Designing a minibinder against a cytochrome c precursor from Polynucleobacter

The binder covers a shallow patch on the target where the exposed face of a helical segment meets two stretches of loop. The helical part is rich in asparagine and glutamine side chains, which want hydrogen-bonding partners, with a leucine and a phenylalanine among them offering something greasy. One loop carries a lysine and an arginine. The other is a run of leucine, prolines, asparagine and phenylalanine, with few charges. The target is a cytochrome c precursor from Polynucleobacter, a member of a family of heme-carrying electron-transfer proteins. Every structure, contact and ranking described here was computed; none was measured in the laboratory.

Target sequence: MIKYSTLNKLFLMIAIFFGLQCNVYASQDAVANGEYIVRITGCNDCHTPGYAEKGGNVPTSQWLTGNAIGFKGPWGVSYPANLRLLMQNLTEDQWVNFAKNLKARPPMPWFTLHMMSEPHLRDIHQFVRSLGPAGVLPPNFVPPGAVIKTKYIDFVPTSANHWSGFSHITPK

Starting minibinder, 81 residues: MEEYEDRSLELPFMLDPEDEDMSWEEIKKEARKEAEKRRKDFFEQEGLSEKNLKDFKLKIKKLREGEYLVMMELTYRVKKQ

A model of the two together, with the target as the first chain:
């Protein structure tokens, strides 16, 4: 004969189990949404080495580790941050405030982060955190006029017709 | 009778000093200068002024030489609607 007290304890344990399951499902939806937002907003274009060259065929395990190749311009040389490591330093609320108030050197489109909805920013944080930490910090910002020790992409337009490119062609 | 409520905000930003040889005291001064500018900008965006400020703290986390994460912690008062 089953005691009522034993049945009540079983019922209570079942109720606690279902409560925990709801939290897990909500987290999975945020991670999936965050991945989608990262794909369509172009974070990988700069923050994932080789992404554009590979046509976006990069495993998510290699995403968003930053880049050691800089972007050179009048601002100096800026480097895409390692977002996998940055997100380890920020809670979800801190990331939202960080992103909504970001001012960054070119070519980082910080103004796009300002236009994102708060739910989308939260989804990004959950996705990037789900990937875990990876990679190393990229080089520090190099001020204008300082020695550049890395490869870089020059963001200053150059003349289309450069005389020195024809110096090897000699008439007679 | 006018009623007020306290609000809190954590506002992180990155500090990349141009001179990696800066002392810790110089780093703290630069962080404070930038944080006060950002606090003023936030208050202007919210239609507030420095008179609304109740508490202001900074925490600085060194990520590496020449790269710091600065956490602004603001407590400020707003008039209830």
């Amino acid at each position: 004969m089953i005691k009522y007290s034993t049945l009540n304890k079983l019922f209570l344990m079942i109720a606690i189990f279902f409560g925990l399951q709801c939290n897990v499902y909500a987290s999975q939806d945020a991670v999936a949404n965050g991945e989608y937002i990262v794909r369509i907003t172009g974070c990988n274009d700069c923050h994932t080495p080789g992404y554009a060259e590979k046509g976006g065929n990069v495993p998510t395990s290699q995403w968003l580790t930053g880049n050691a190749i800089g972007f050179k311009g009048p601002w100096g040389v800026s480097y895409p941050a390692n977002l996998r490591l940055l997100m380890q330093n920020l809670t979800e609320d801190q990331w939202v405030n960080f992103a909504k108030n970001l001012k960054a050197r070119p070519p980082m489109p910080w103004f796009t982060l300002h236009m994102m909805s708060e739910p989308h920013l939260r989804d990004i944080h959950q996705f990037v955190r789900s990937l875990g930490p990876a990679g190393v910090l990229p080089p520090n910002f190099v001020p204008p006029g300082a020695v550049i020790k890395t490869k870089y992409i020059d963001f200053v337009p150059t003349s289309a017709n450069h005389w020195s490119g024809f110096s090897h062609i000699t008439p007679k | 009778m006018e009623e007020y409520e306290d609000r809190s905000l954590e506002l992180p930003f990155m500090l990349d000093p141009e001179d990696e040889d800066m002392s810790w005291e110089e780093i703290k001064k630069e962080a404070r200068k930038e944080a006060e500018k950002r606090r003023k900008d936030f208050f202007e965006q919210e239609g507030l002024s420095e008179k609304n400020l109740k508490d202001f703290k900074l925490k600085i986390k060194k990520l590496r030489e020449g790269e710091y994460l600065v956490m602004m912690e603001l407590t400020y008062r707003v008039k209830k609607q």

In the starting model, the binder's first strand lay along the target's helical face. Binder Glu10 hydrogen-bonded to target Gln94 through its side chain and to Asn97 through its backbone. Binder Pro12 nestled among target Leu90, Gln94, Asn97 and Phe98, with binder Leu11 against Asn101 and binder Met14 against Phe98. From the binder's helix, Arg38 reached the backbone of target Asn101. On the second strand, binder Lys61 hydrogen-bonded to target Asn89, while binder Arg64 lay against Leu137 and Asn140 and hydrogen-bonded to Asn140 and to the backbone of Pro138. Next to it, the backbone of binder Glu65 held Asn140. On the third strand, binder Leu69 covered target Leu90 and Met71 sat on Gln94. At the edge, binder Asp16 formed a salt bridge with target Arg105, Glu18 touched Pro143 and Glu20 hydrogen-bonded to Asn140. This design was the first reference.

The first mutant carried Glu10Asp on strand 1 and Thr75Lys on strand 3. It ranked level with the reference, which was kept. Asp10 preserved everything Glu10 had done: the side-chain hydrogen bond to target Gln94, the contact with that residue, and the backbone hydrogen bond to Asn97. Position 75 had no lasting contact with the target before or after. The likely reason for the tie is that aspartate keeps the same negative charge and can still reach Gln94.

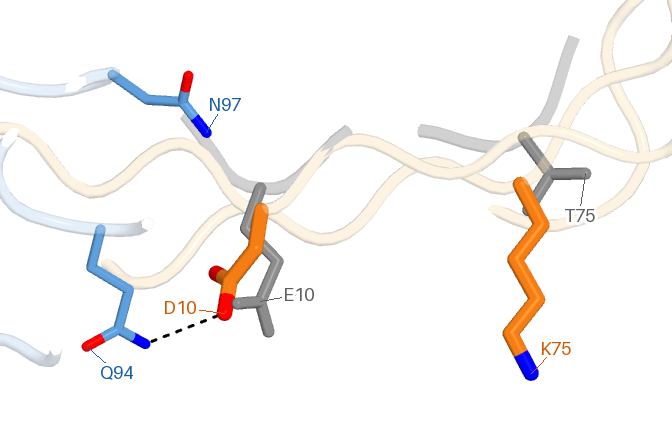
Close-up of Glu10Asp and Thr75Lys, with target residues Gln94 and Asn97; the old side chain is gray, the new one orange and the target's residues blue. These views use one predicted model apiece and draw its polar contacts as dashes; the text counts only contacts that most of the models share.

Next came Arg38Val on the helix with Arg64Gln on strand 2, and this mutant ranked lower, so the reference stood. Arg38 had hydrogen-bonded to the backbone of target Asn101; Val38 made no lasting contact, as expected of a side chain that cannot hydrogen-bond. Gln64 kept its hydrogen bonds to Asn140 and the Pro138 backbone and still covered Leu137, but it no longer lay against Asn140. Binder Gln45 picked up a hydrogen bond to Asn101, which did not rescue the ranking. The pair leaves open which substitution cost more.

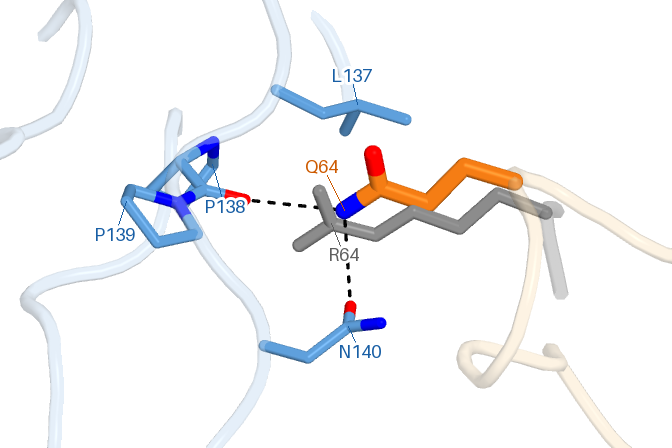
Close-up of Arg64Gln, with target residues Leu137, Pro138, Pro139 and Asn140.

A triple mutant followed, with Leu11Phe and Pro12Asp on strand 1 and Leu63Ala on strand 2. It ranked far lower and was dropped. The model no longer placed the binder with confidence, so there are no new contacts to read. In the reference, Leu11 rested on target Asn101, Pro12 filled the space between Leu90, Gln94, Asn97 and Phe98, and Leu63 lightly touched Asn89 and Leu137. A charged aspartate is a poor replacement for proline beside Leu90 and Phe98, which may have contributed, though three changes came together.

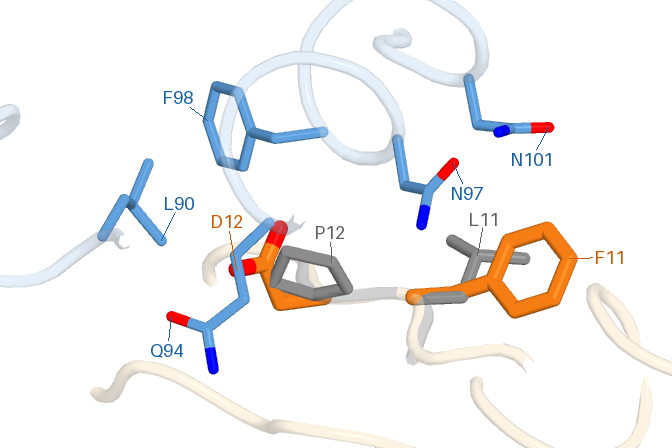
Close-up of Pro12Asp and Leu11Phe, laid onto the earlier design's pose, with target residues Leu90, Gln94, Asn97, Phe98 and Asn101.

The mutant with Arg64His and Glu65Lys, neighbors at the end of strand 2, ranked lower than the reference, which was retained. His64 still covered target Leu137 but lost both of arginine's hydrogen bonds, to Asn140 and to the backbone of Pro138. Lys65 kept only a light touch on Asn140, where the backbone of Glu65 had hydrogen-bonded. The shorter reach of histidine probably explains part of the loss, but the two substitutions were not separated.

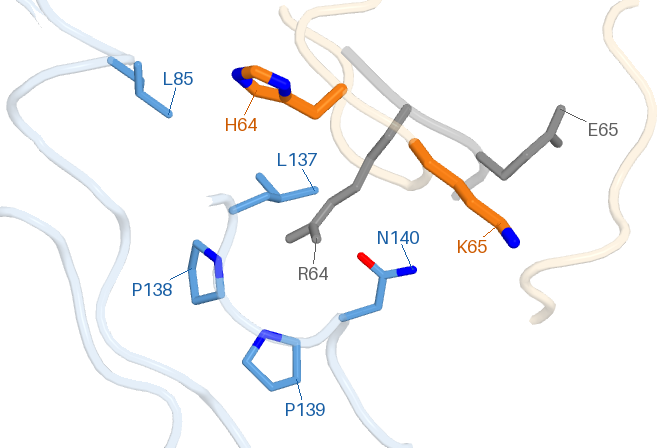
Close-up of Arg64His and Glu65Lys, with target residues Leu85, Leu137, Pro138, Pro139 and Asn140.

Glu10Lys on strand 1 was then paired with Leu69Lys on strand 3. The result ranked far lower, and the reference did not change. No reliable placement came out of the model. What was at stake was Glu10's pair of hydrogen bonds, to target Gln94 and Asn97, and the cover Leu69 gave to Leu90. A lysine facing Leu90 would put a charge against a greasy side chain, a plausible reason for trouble, while the reversed charge at position 10 may also have mattered.

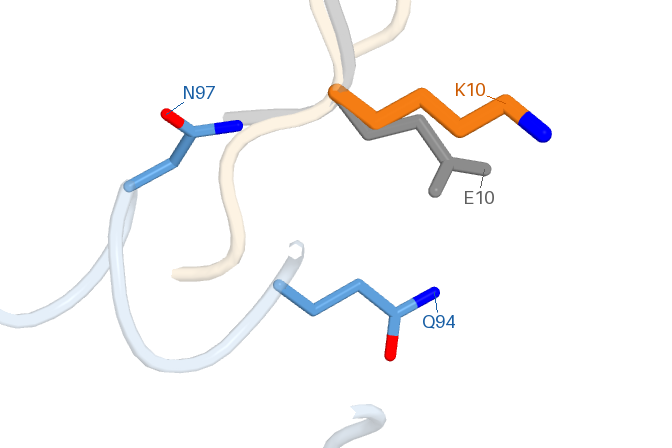
Close-up of Glu10Lys, laid onto the earlier design's pose, with target residues Gln94 and Asn97.

Leu9Asn on strand 1, with Leu63Ile and Arg64Gln on strand 2, made the next mutant. It too ranked far lower and was not carried forward, again without a trustworthy pose. Leu9 had only brushed target Asn97, and Leu63 had only brushed Asn89 and Leu137; Arg64 was the one with substantial contacts. Yet Arg64Gln had appeared in an earlier mutant with a smaller drop. The reference contacts therefore do not explain the size of this one.

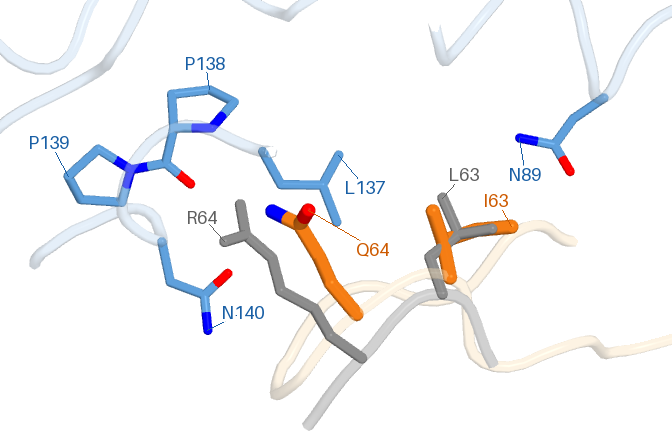
Close-up of Arg64Gln and Leu63Ile, laid onto the earlier design's pose, with target residues Asn89, Leu137, Pro138, Pro139 and Asn140.

With Phe13Ile on strand 1, Glu65Asp in the loop and Met71Val on strand 3, the mutant ranked about even with the reference, which was left in place. The backbone of Asp65 still hydrogen-bonded to target Asn140. Val71 touched Gln94 more lightly than Met71 had, Ile13 gave up a slight contact with Phe98, and the unchanged Met14 lost its own hold on Phe98. Val71's weaker contact fits its smaller side chain. The ranking, as predicted, tolerated these losses together.

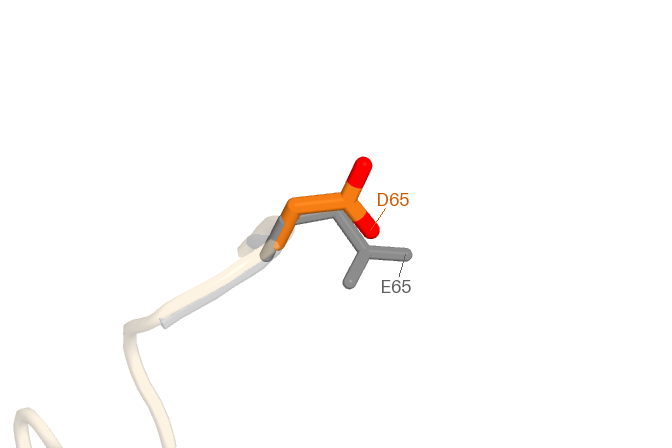
Close-up of Glu65Asp, with no target residue close enough to be drawn.

Glu10Asp returned, this time beside Lys61Val on strand 2. This mutant ranked far lower than the reference, which stayed. Asp10 again kept all its contacts with target Gln94 and Asn97. Val61, however, lost the hydrogen bond that Lys61 had made to Asn89 and only grazed that residue. Since Glu10Asp had been neutral beside Thr75Lys, suspicion falls on Lys61Val: a nonpolar valine cannot satisfy a polar asparagine. That remains an inference, because the valine was not tried alone.

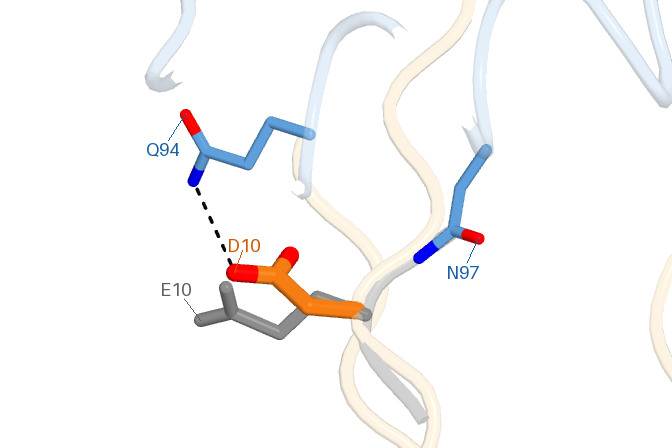
Close-up of Glu10Asp, with target residues Gln94 and Asn97.

Another pair joined strands 1 and 3, Glu10Leu with Leu69Ala. The mutant ranked far lower, leaving the reference untouched, and the model could not settle the complex. Leucine at position 10 cannot make the side-chain hydrogen bond that glutamate made to target Gln94, and alanine at 69 is a much smaller cover for Leu90 than leucine. Either loss could have hurt, and the pair does not say which did.

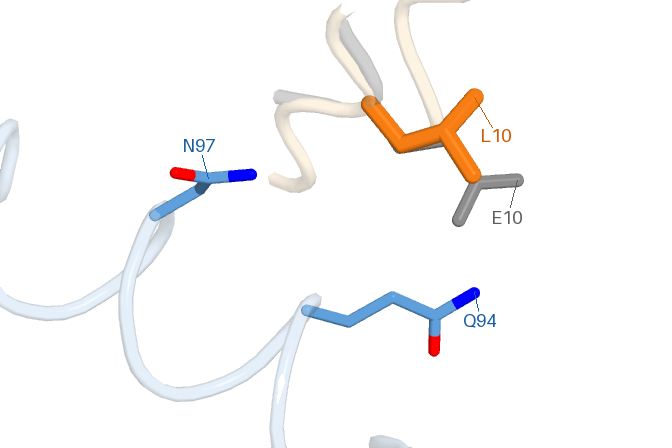
Close-up of Glu10Leu, laid onto the earlier design's pose, with target residues Gln94 and Asn97.

Glu10Asp came back once more, with Pro12Tyr on the same strand and Gly66Ser in the loop after strand 2. This combination ranked far lower and was set aside, with no dependable pose. Pro12 had sat among target Leu90, Gln94, Asn97 and Phe98, whereas Gly66 had made only slight contact with Asn140. Tyrosine is much bulkier than proline and may not fit that space, but the three substitutions were never pulled apart.

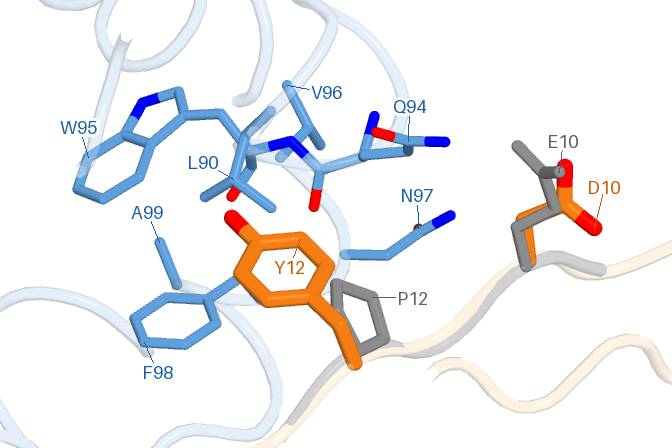
Close-up of Pro12Tyr and Glu10Asp, laid onto the earlier design's pose, with target residues Leu90, Gln94, Trp95, Val96, Asn97, Phe98 and Ala99.

The next mutant combined Met14Leu on strand 1, Gln45Lys on the helix and Glu65Pro in the loop. It ranked higher and became the new reference. Leu14 covered target Phe98 just as Met14 had, one greasy side chain replacing another. Pro65 kept the backbone hydrogen bond to Asn140. The visible gain was at position 45, where glutamine had scarcely met Asn101 and lysine hydrogen-bonded to it. The longer lysine may have helped, though the improvement belongs to the trio as tested.

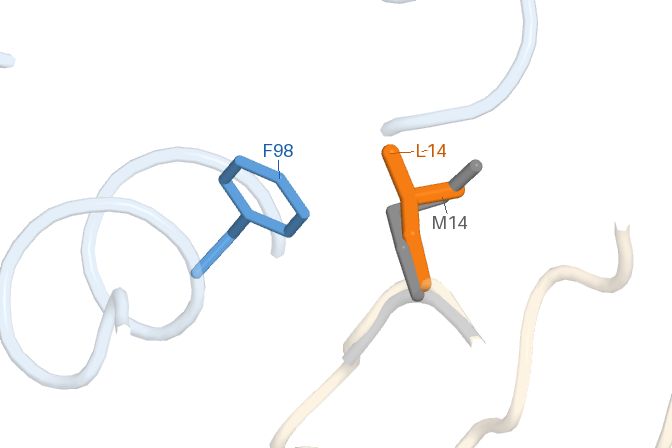
Close-up of Met14Leu, with target residue Phe98.

From this reference, Phe13Met on strand 1 and Leu69Ser on strand 3 gave a mutant that ranked far lower, so it was not adopted. Ser69 made no lasting contact, and target Leu90 lost the cover Leu69 had given it. Met13 also lost the light touch Phe13 had on Phe98. The damage spread: Glu10 no longer lay against Gln94, Pro12 came off Asn97, and Leu14 came off Phe98. Small, polar serine is a poor partner for Leu90, which probably contributed.

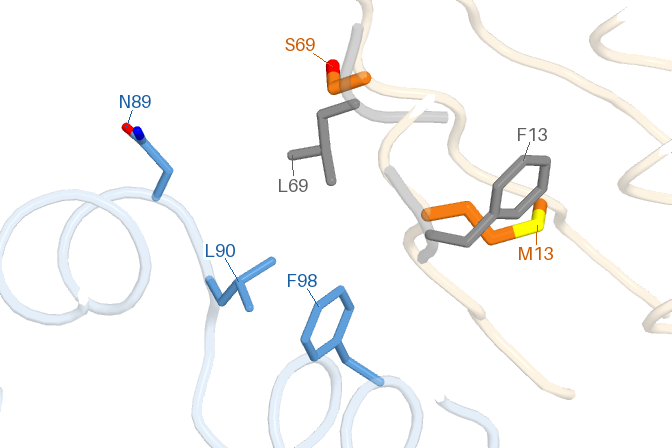
Close-up of Leu69Ser and Phe13Met, with target residues Asn89, Leu90 and Phe98.

Leu11Gln and Phe13Leu on strand 1 were combined with Asp41Glu on the helix. The mutant ranked far lower, and the reference held. On contacts alone, this is puzzling. Gln11 still rested on target Asn101 and added a hydrogen bond to it, Leu13 kept its faint contact with Phe98, and Glu41 formed a new salt bridge with Lys103. Nothing listed was lost, so the contacts do not account for the fall.

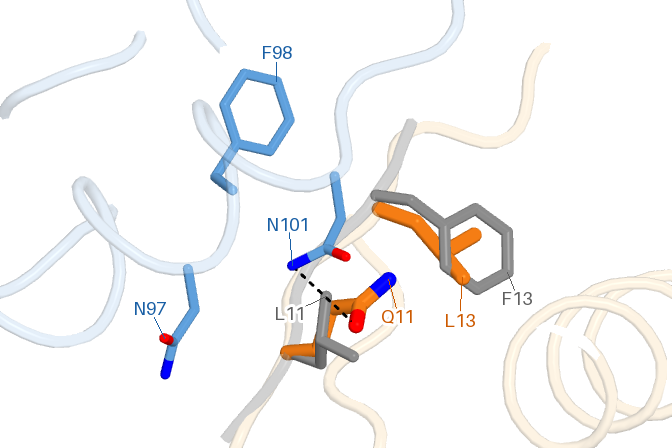
Close-up of Leu11Gln and Phe13Leu, with target residues Asn97, Phe98 and Asn101.

Pro12Leu on strand 1 and Arg64Glu on strand 2 came next, and the mutant ranked far lower; the reference was unchanged. The binder could not be placed with confidence. Leucine is greasy, as proline is, so polarity alone would not explain a problem at position 12. At 64, glutamate reverses arginine's charge and is shorter, which may have cost the hydrogen bonds to target Asn140 and the Pro138 backbone. The two effects cannot be divided.

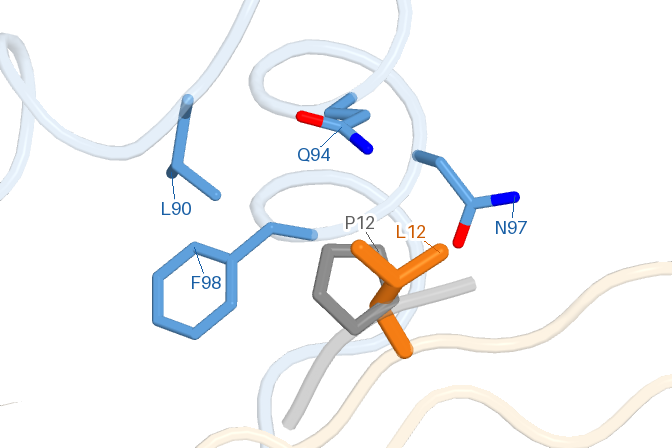
Close-up of Pro12Leu, with target residues Leu90, Gln94, Asn97 and Phe98.

A further triple mutant had Leu11Ala on strand 1, Lys45Gln on the helix and Arg64Asn on strand 2. It ranked far lower and was discarded, once more without a convincing pose. In the reference, Leu11 and Lys45 both met target Asn101, and Arg64 served Leu137, Pro138 and Asn140. All three replacements are shorter than the side chains they replaced, so lost reach is a reasonable suspicion, with no way to apportion it.

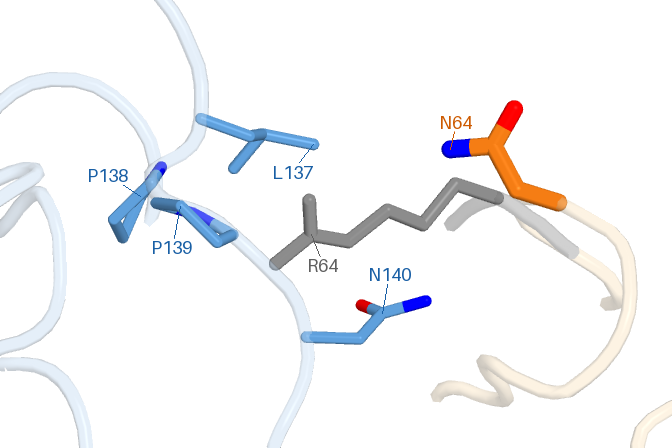
Close-up of Arg64Asn, laid onto the earlier design's pose, with target residues Leu137, Pro138, Pro139 and Asn140.

Lys61Gln on strand 2, with Glu67Lys and Met71Gln on strand 3, produced a mutant that ranked lower, so the reference remained. Gln61 kept the hydrogen bond to target Asn89, consistent with its being polar. Lys67 touched Asn140 as slightly as Glu67 had, and Gln71 made only light contact with Asn89 and Gln94. Leu69 gained contact with Asn89, but elsewhere Glu10 came away from Gln94, Pro12 from Asn97, and Lys45 lost its hydrogen bond to Asn101. Those scattered losses fit the lower rank without naming a single cause.

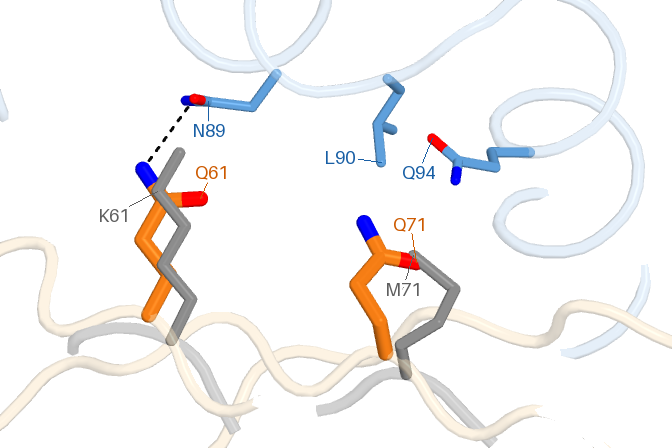
Close-up of Met71Gln and Lys61Gln, with target residues Asn89, Leu90 and Gln94.

Gly66Arg in the loop was paired with Met71Ile on strand 3. This mutant ranked higher and took over as the reference. Glycine had barely met target Asn140; Arg66 lay against it and hydrogen-bonded to the backbone of Phe141. There was a price: Arg64 lost its hydrogen bond to Asn140, as did the backbone of Pro65, and Ile71 touched Gln94 more lightly than Met71 had. The long, polar arginine probably brought a useful new contact, but the pair was tested only together.

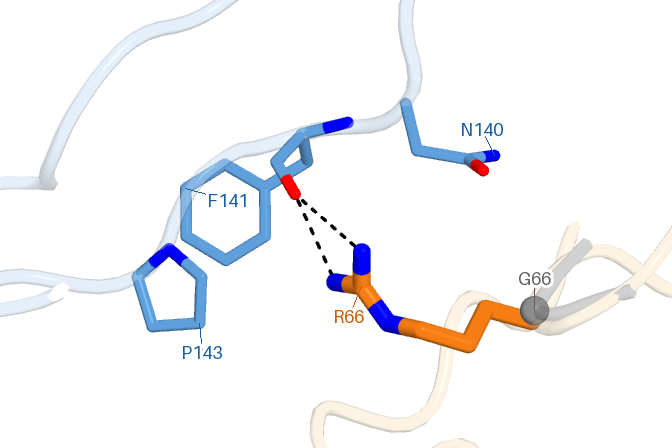
Close-up of Gly66Arg, with target residues Asn140, Phe141 and Pro143.

The last mutant carried Leu9Ile on strand 1, Arg38Tyr on the helix and Arg64Lys on strand 2. It ranked about the same as the reference and was not adopted. Ile9 made firmer contact with target Asn97. Tyr38 lay against Asn101 instead of hydrogen-bonding to its backbone. Lys64 covered Leu137 and hydrogen-bonded to Asn140 and the Pro138 backbone, but no longer lay against Asn140. The backbone hydrogen bond from Pro65 to Asn140 returned, and Leu69 gained contact with Asn89. Lysine shares arginine's positive charge and length, which may be why position 64 coped.

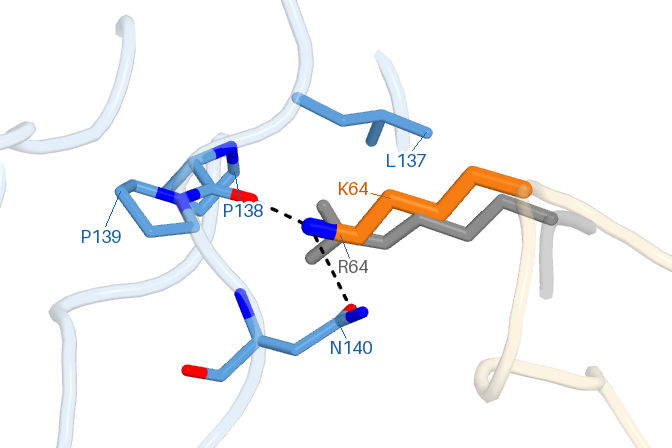
Close-up of Arg64Lys, with target residues Leu137, Pro138, Pro139 and Asn140.

The best design overall was therefore the mutant that introduced Gly66Arg and Met71Ile, built on Met14Leu, Gln45Lys and Glu65Pro. It ranked far higher than the starting design, and its interface was predicted with confidence.

Final design: MEEYEDRSLELPFLLDPEDEDMSWEEIKKEARKEAEKRRKDFFEKEGLSEKNLKDFKLKIKKLRPREYLVIMELTYRVKKQ

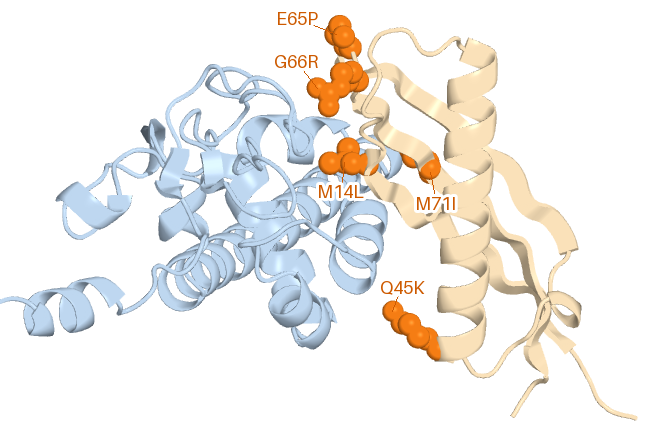
The whole final complex, with the target pale blue, the binder pale orange, and the side chains that differ from the start shown as orange spheres.

What the predictions favor for this target is a binder that answers its polar helix with hydrogen bonds and covers its few greasy side chains with greasy ones. At position 10, an acidic residue suits target Gln94: aspartate matched glutamate in one mutant and kept the contacts in another, while lysine and leucine appeared only in mutants that fell far. Position 12 is best left as proline, since aspartate, tyrosine and leucine all came with large drops, though always in company. The same caution applies to Leu11 and to Leu69, the cover for target Leu90; no replacement at either held its rank. Position 14 accepts leucine or methionine against Phe98.

Position 61 should be able to hydrogen-bond to target Asn89. Lysine did so in the best design and glutamine could too, though in a lower-ranked mutant; valine is the one to avoid. Position 64 favors a long, positively charged side chain for Leu137, Asn140 and the Pro138 backbone. Lysine held level with arginine, whereas glutamine, histidine, glutamate and asparagine all came with losses. Lysine at 45 and arginine at 66 both arrived in mutants that ranked higher, each adding a hydrogen bond, so long polar side chains look worthwhile there. Position 65 works through its backbone and accepted aspartate and proline, but not clearly lysine. Position 38 may hydrogen-bond as arginine or lie against Asn101 as tyrosine; valine did neither. At 71, isoleucine and valine were tolerated, while glutamine came with a drop.

Finally, added contacts do not guarantee a better rank: the mutant with Leu11Gln gained a hydrogen bond and a salt bridge and still fell far. Because most substitutions were tested in groups, these preferences are best treated as predictions to be checked one position at a time.